Designing a nanobody against a Blautia DUF961 protein

The target is a DUF961 domain-containing protein from an unclassified Blautia.

Target sequence: MKASMITSRRYPLEDFFSESVFVLTDITARRHFENGTATDQIDGYTYLATNAGNYRTVQIFVPDQLPVIEPKQLAELQENGENIFVEFISATVGAYYNRRSGLIEDSIRAESVKIVNEK

Starting nanobody, numbered sequentially along the chain: QVQLQESGGGLVQAGDSLRLSCAASGRTISTYAMGWFRQAPGKEREFVAGIGRSGEYTHYADFVKGRFTISRDNVKNTVYLQMNSLKPEDTAVYYCAAARFLPTSYDADGADYWGQGTQVTVSS

Structure prediction before any mutation:
């Protein structure tokens, strides 16, 4: 990823969140693009997740793996009031300029994600 | 409780195909993600293939890419592993496993139920 004028550094996710547990709210596929055209290949999944400690909601991309739970299964559990708790492994935060919003926004990526029990 | 029973193993020649079946009883597997693992003598059990409860989400260990296909039939309460182009290195006991969620690691720790295994032997 090419660095922005603001920063090219990535920081551990724990620099921004002392609580490692997140409540999972949504999962969406990221399709692979070739020459500007989406393919049937999936690069990974983006997790919409809310931190259990400070209640901030973030999007975290996990490449090269199936979703930790099927999106339809997550929706069914949410309809029944059941929360799914996750931790992200080796997660880092960077910054990028979002042309649509005109803002500097966070880019969060993790090597993997696992379902955990909240204690 | 879910009971899993594998079948379809046997002795085959290199290059042959074989189809394993995993019949479930006690409860339907429609709410479980399913997987196949294998263990050769003196080696640790290793992931082969996995399939989500809907059948939409599948993945395979790198060593079997392109040769094996996992599928499921929730009406028959059965999971299959079609193994093509078999090699002597594929010789192992093959185990079926069930889990509530898709595994985030491809090891045995996430499985709730296991079958007894079926032997596959591939001669050169």
């Amino acid at each position: 990823m090419k660095a922005s004028m603001i920063t090219s550094r990535r920081y551990p996710l724990e620099d921004f969140f002392s609580e490692s547990v997140f409540v999972l709210t949504d999962i969406t596929a990221r399709r692979h693009f070739e020459n500007g055209t989406a393919t049937d290949q999936i690069d990974g999944y983006t997790y919409l997740a809310t931190n259990a400690g400070n209640y901030r909601t973030v999007q975290i991309f996990v490449p090269d793996q199936l979703p930790v739970i099927e999106p339809k299964q997550l929706a069914e559990l949410q309809e029944n009031g059941e929360n799914i708790f996750v931790e992200f492994i080796s997660a880092t935060v960077g910054a990028y300029y979002n042309r649509r919003s005109g803002l500097i926004e966070d880019s969060i990526r993790a090597e993997s994600v696992k379902i955990v029990n909240e204690k | 409780q879910v009971q899993l029973q594998e079948s379809g193993g046997g002795l085959v020649q290199a290059g042959d195909s074989l189809r394993l079946s995993c019949a479930a009883s006690g409860r339907t597997i429609s709410t479980y993600a399913m997987g196949w693992f294998r263990q050769a003598p003196g080696k640790e059990r290793e992931f082969v293939a996995g399939i989500g409860r809907s059948g939409e989400y599948t993945h395979y260990a790198d060593f079997v890419k392109g040769r094996f296909t996992i599928s499921r039939d929730n009406v028959k309460n059965t999971v299959y592993l079609q193994m093509n182009s078999l090699k002597p290195e594929d010789t192992a006991v093959y185990y079926c496993a069930a889990a509530r969620f898709l595994p985030t690691s491809y090891d045995a720790d996430g499985a709730d139920y296991w079958g007894q295994g079926t032997q596959v032997t591939v001669s050169s």

All structures and binding outcomes here are computed predictions, and none comes from an assay.

The first variant combines R53→W in the binder's CDR2 with P103→S in CDR3. R53 touches target E70 and Q73 and forms a salt bridge with E76, while P103 has no lasting contact. Relative to the starting design, the pair is predicted to favor complex formation. W53 gives up the salt bridge but lies against target E70, K72 and Q73, and S103 hydrogen-bonds to the backbone of target V68. Serine has the backbone NH that proline lacks, which may help, though either mutation could be responsible. This variant becomes the template, the best design so far and the basis for further mutations.

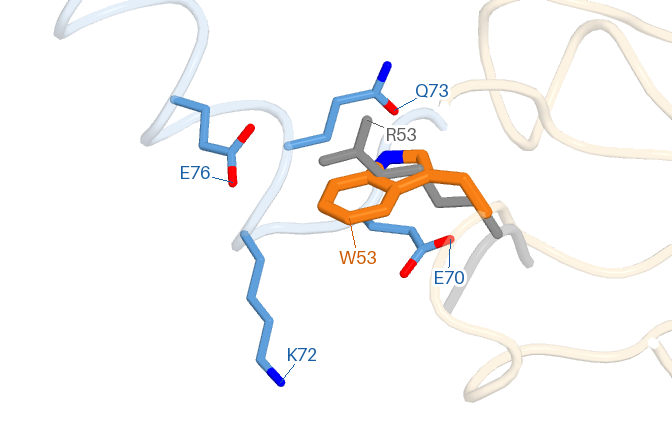
R53→W beside target E70, K72, Q73 and E76, with the old side chain gray, the new one orange and target residues blue. These views use one predicted model apiece and draw its polar contacts as dashes; the text follows the consensus of the predictions, so the two can differ.

E56→D shortens a CDR2 acid that sits near the like charge of target E70. Predicted affinity stands about level with the template's. D56 gains a salt bridge to target K72 but remains close to E70, so the lingering repulsion may limit any benefit. E56 stays.

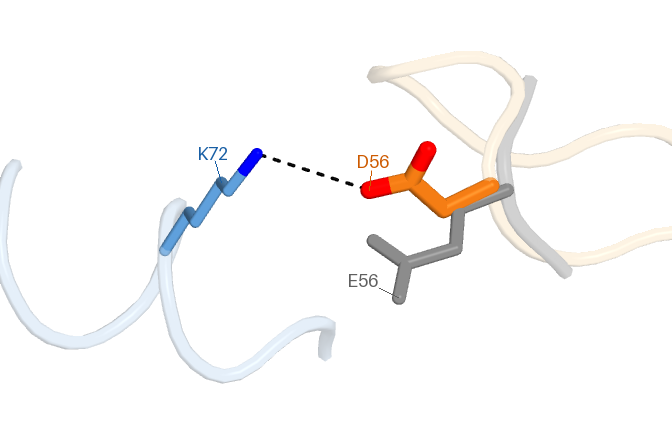
E56→D with target K72.

H59→V in CDR2 comes with L102→V in CDR3. Both original residues touch target L66, and L102 also meets P67 and pairs its backbone with V68. The combination greatly impairs predicted binding, and no reliable complex emerges. The shorter valines may fail to reach the nonpolar patch around target L66, though their effects cannot be separated.

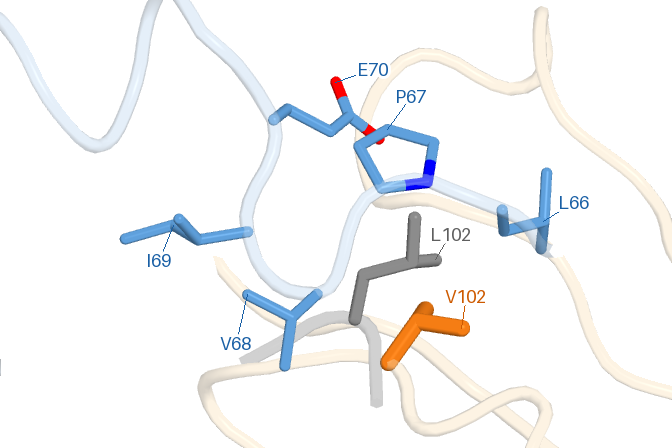
L102→V beside target residues L66 through E70.

R100→G removes a CDR3 side chain that forms a salt bridge with target E82, at a position whose backbone bonds to Q73. This seems, in the model, to strongly disfavor complex formation, leaving no credible binding arrangement. Since the mutation comes alone, R100 evidently matters. Glycine probably costs both the charge pairing and some of the loop's rigidity.

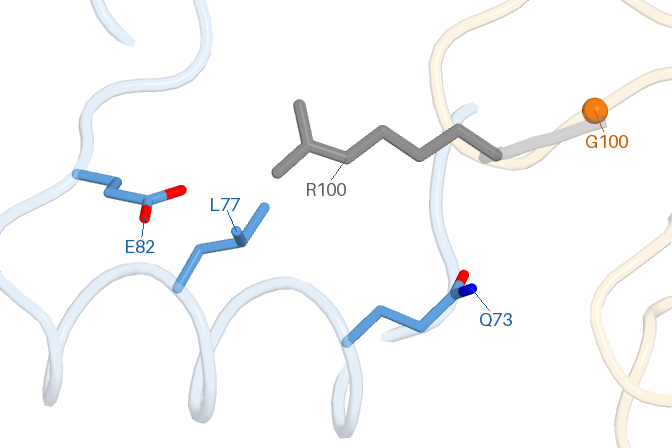
R100→G with target Q73, L77 and E82.

S54→R in CDR2 is paired with L102→N. S54 hydrogen-bonds to target E70 through backbone and side chain, and L102 covers L66 and P67. Computed affinity falls far below the template's, and the binder cannot be placed with confidence. Arginine might seem a natural partner for glutamate, but it may be too long for serine's niche, and asparagine brings a polar group to a greasy surface.

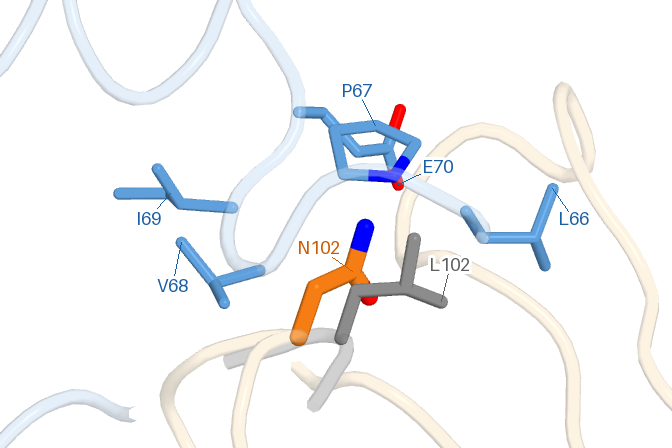
L102→N, with the variant laid onto the earlier pose, near target L66 through E70.

Next come Y57→W and L102→D. The CDR2 tyrosine rests against target P67, E70 and P71, and the leucine shares P67. The pair severely weakens modelled binding and yields no dependable complex. Aspartate would put a negative charge among nonpolar residues and near target E70, while the larger tryptophan may add crowding.

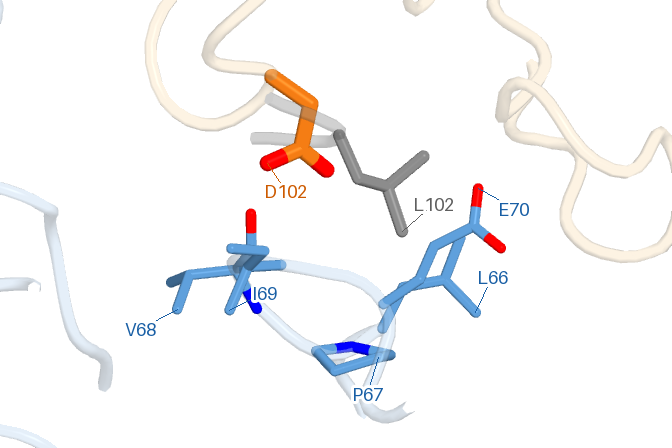
L102→D, with the variant overlaid on the earlier pose, near target L66 through E70.

T104→D changes a CDR3 residue with no persistent target contact in the template. It is predicted to favor complex formation. D104 makes no persistent contact either, so the contacts do not explain the gain. The aspartate is carried forward in the new template.

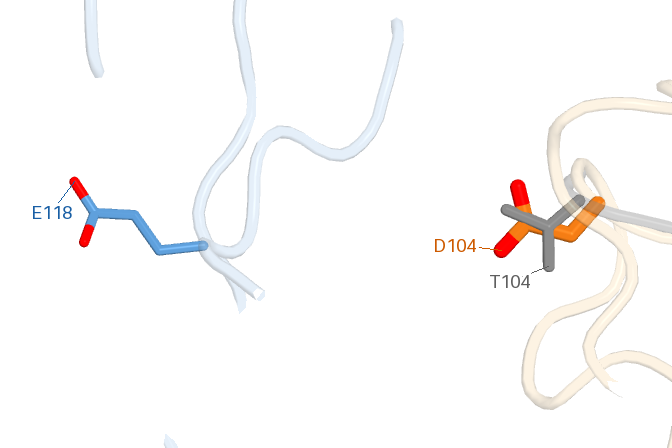
T104→D with target E118.

G52→D in CDR2 accompanies Y106→G in CDR3. G52 only grazes target E70, and Y106 only grazes L66. Expected affinity stands far below the template's. The binder docks differently, with D52 against target T7 and Y11 and G106 out of contact. An acid may be unwelcome so close to target E70, or losing the tyrosine may unsettle CDR3. A light contact does not mean a position is free to change.

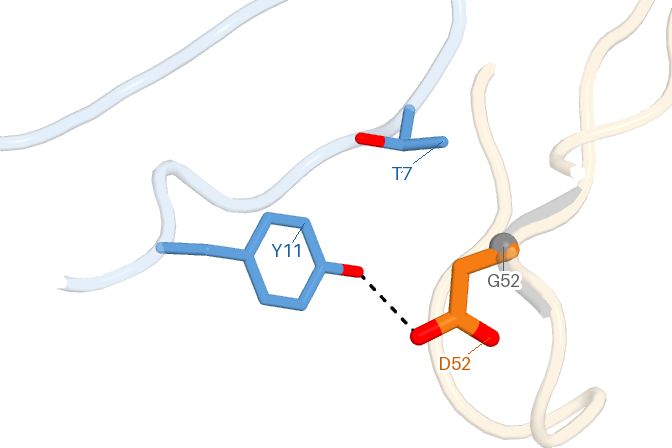
G52→D with target T7 and Y11, the old binder laid onto the new pose.

Y57→F and L102→Y alter two residues that both touch target L66 and P67, with Y57 extending to E70 and P71. Together they sharply impair predicted binding. F57 keeps most of its neighbors and reaches target Y45. Y102 still meets L66 and P67 but loses leucine's backbone hydrogen bond to V68, suggesting that the ring shifts the loop. The missing hydroxyl at binder position 57 could also contribute.

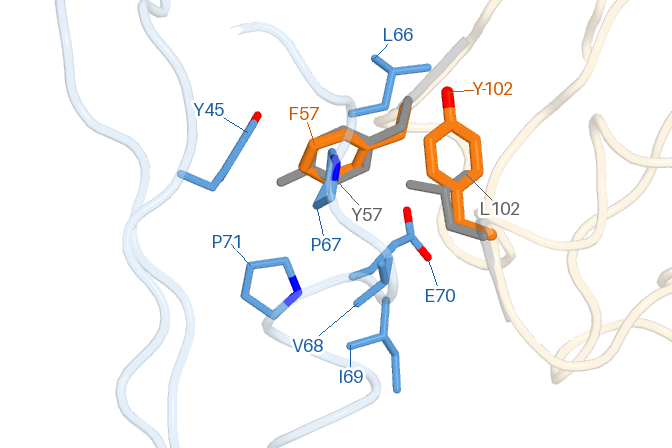
Y57→F and L102→Y among target Y45 and L66 through P71.

F101→Y and S103→F both lie in CDR3. F101 nestles among target I69, I84 and I115, and S103 hydrogen-bonds to V68. The model indicates that the pair heavily disfavors complex formation. Y101 meets the same isoleucines, while F103 keeps the backbone pairing and touches target Q65 and K114 but loses serine's other bond to V68. That loss, or a hydroxyl pushed into a hydrophobic pocket, could explain the drop.

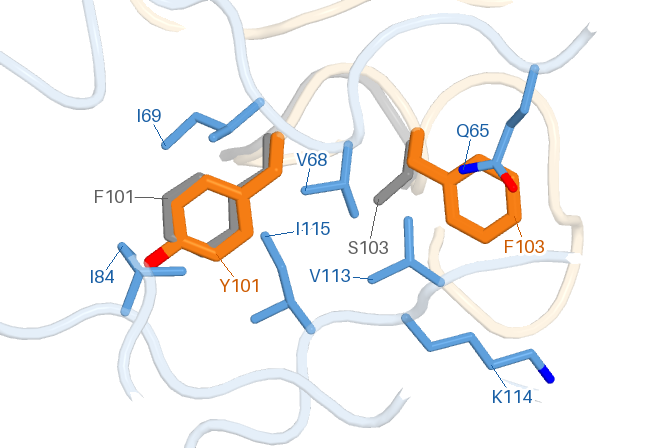
F101→Y and S103→F with target Q65, V68, I69, I84, K114 and I115.

D104→E and S105→V change neighboring CDR3 residues, neither in regular contact with the target. Predicted affinity rises above the template's. E104 forms a salt bridge with target K119, plausibly thanks to its extra methylene, although binder H59 and L102 lose touch with target L66. V105 makes no lasting contact, but an indirect contribution is possible. Both mutations enter the template.

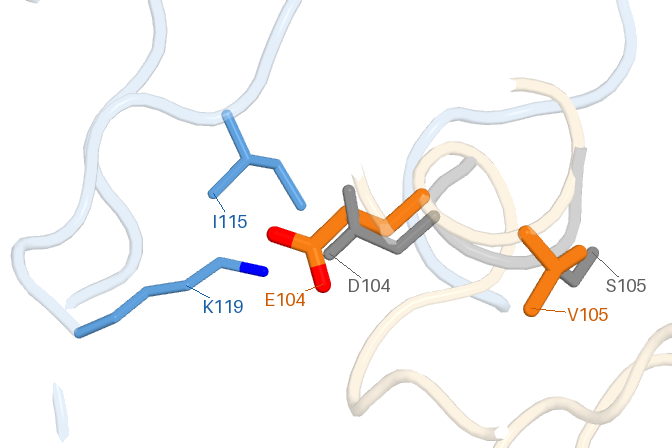
D104→E and S105→V near target I115 and K119.

F101→V and L102→F move the aromatic ring one place along CDR3. F101 occupies the target's isoleucine pocket, and L102 contacts P67 and the V68 backbone. The change badly impairs computed binding, and no convincing complex is found. Valine probably underfills the pocket, while phenylalanine may be too bulky next door.

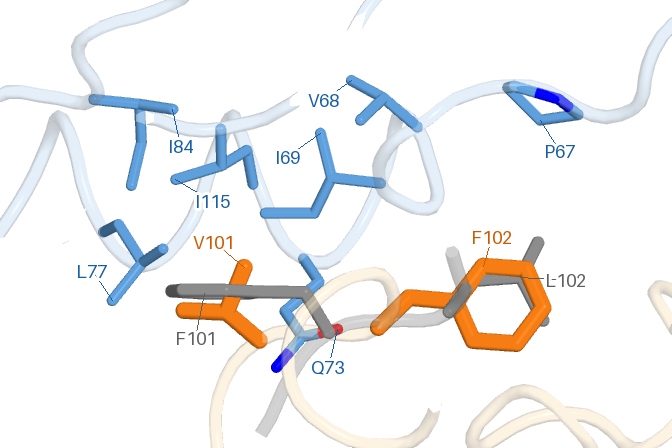
F101→V and L102→F with target P67, V68, I69, I84 and I115.

S103→F is now combined with Y106→F. S103 bonds to target V68, and Y106 just brushes L66. Relative to the template, the pair is predicted to strongly disfavor complex formation. F103 touches target Q65 and L66 and makes no hydrogen bond to V68, and binder L102 leaves target P67. F106 brushes L66 as before, so position 103 is the likelier culprit.

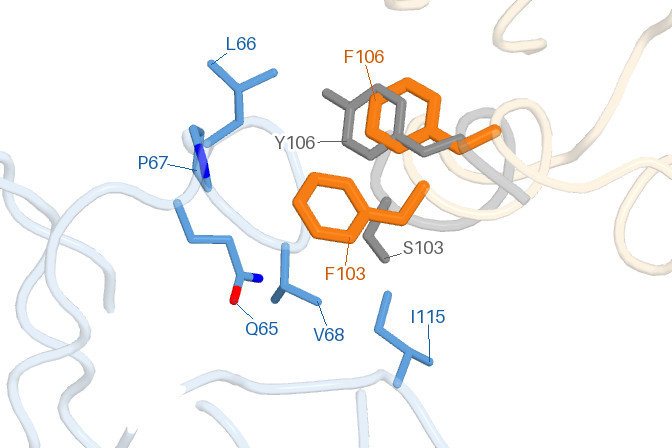
S103→F and Y106→F near target Q65, L66, P67 and V68.

D112→P replaces a CDR3 aspartate that forms a salt bridge with target K119. Modelled affinity stands below the template's. P112 has no stable contact, and binder E104 and G110 lose their bonds to K119 too. The aspartate may hold the lysine in place for its other partners, or proline may reshape the loop. D112 stays.

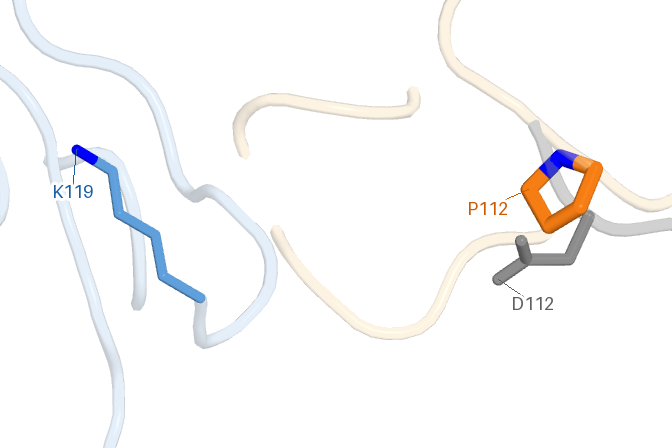
D112→P with target K119.

L102→I comes with Y106→R. L102 touches target P67 and pairs with the V68 backbone, while Y106 makes only glancing contact with L66. The pair improves predicted binding. I102 sits against target L66, I69 and E70, and R106 lies along L66 to form a salt bridge with D64. Binder H59 regains L66 as well. These gains apparently outweigh the loss of backbone pairing with V68 at binder positions 102 and 103, though neither mutation can claim sole credit. This becomes the template.

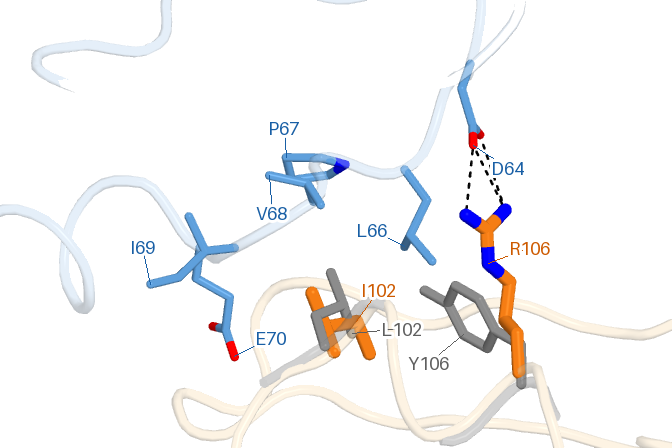
L102→I and Y106→R with target D64 and L66 through E70.

Y57→A is paired with S103→F. Y57 covers target P67, E70 and P71, and S103 still hydrogen-bonds to the V68 backbone. In the prediction, the pair greatly disfavors complex formation, and the binder finds no well-defined position. Alanine removes a broad contact surface, and phenylalanine again removes the serine hydroxyl, so both may hurt.

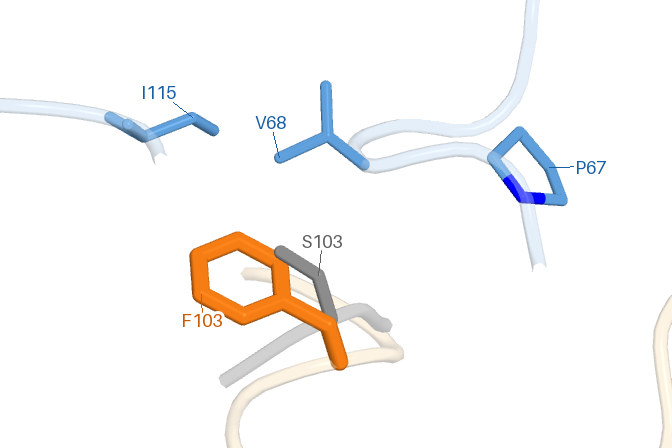
S103→F near target P67, V68 and I115.

The best design overall is the template made by L102→I and Y106→R. It also carries W53, S103, E104 and V105, and is predicted to bind far better than the starting nanobody, with a confidently modelled interface.

Final sequence: QVQLQESGGGLVQAGDSLRLSCAASGRTISTYAMGWFRQAPGKEREFVAGIGWSGEYTHYADFVKGRFTISRDNVKNTVYLQMNSLKPEDTAVYYCAAARFISEVRDADGADYWGQGTQVTVSS

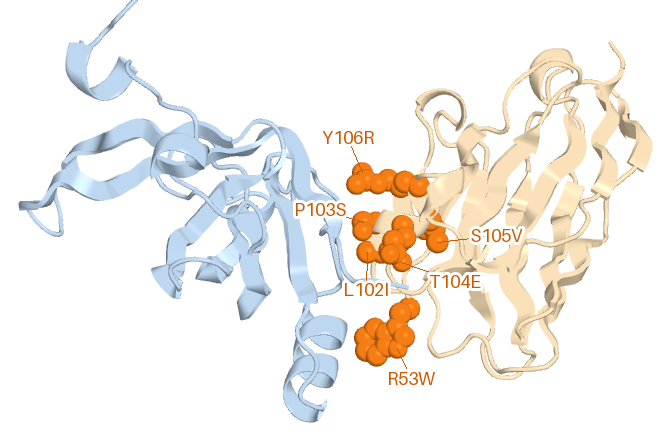
The final complex, with the target pale blue, the binder pale orange and side chains that differ from the start as orange spheres.

For this target, the predictions favor a hydrophobic center bordered by well-placed charges. Binder F101 fills the pocket of target I69, L77, I84 and I115, with a medium-sized aliphatic residue, isoleucine or leucine, beside it at 102. A small hydrogen-bonding serine at 103 suits the target's V68 backbone. In CDR2, W53 and Y57 spread their rings over the target's surface from P67 to E76, S54 bonds to E70, and H59 touches L66. At the edges, binder R100 and R106 pair with target E82 and D64, while binder E104 and D112 share target K119.

The predictions argue against glycine at binder position 100 and proline at 112. From paired mutations, and so less firmly, they also discourage smaller, polar or aromatic residues at 102, phenylalanine at 103, valine or tyrosine at 101, an acid at 52, and replacing S54, Y57 or H59.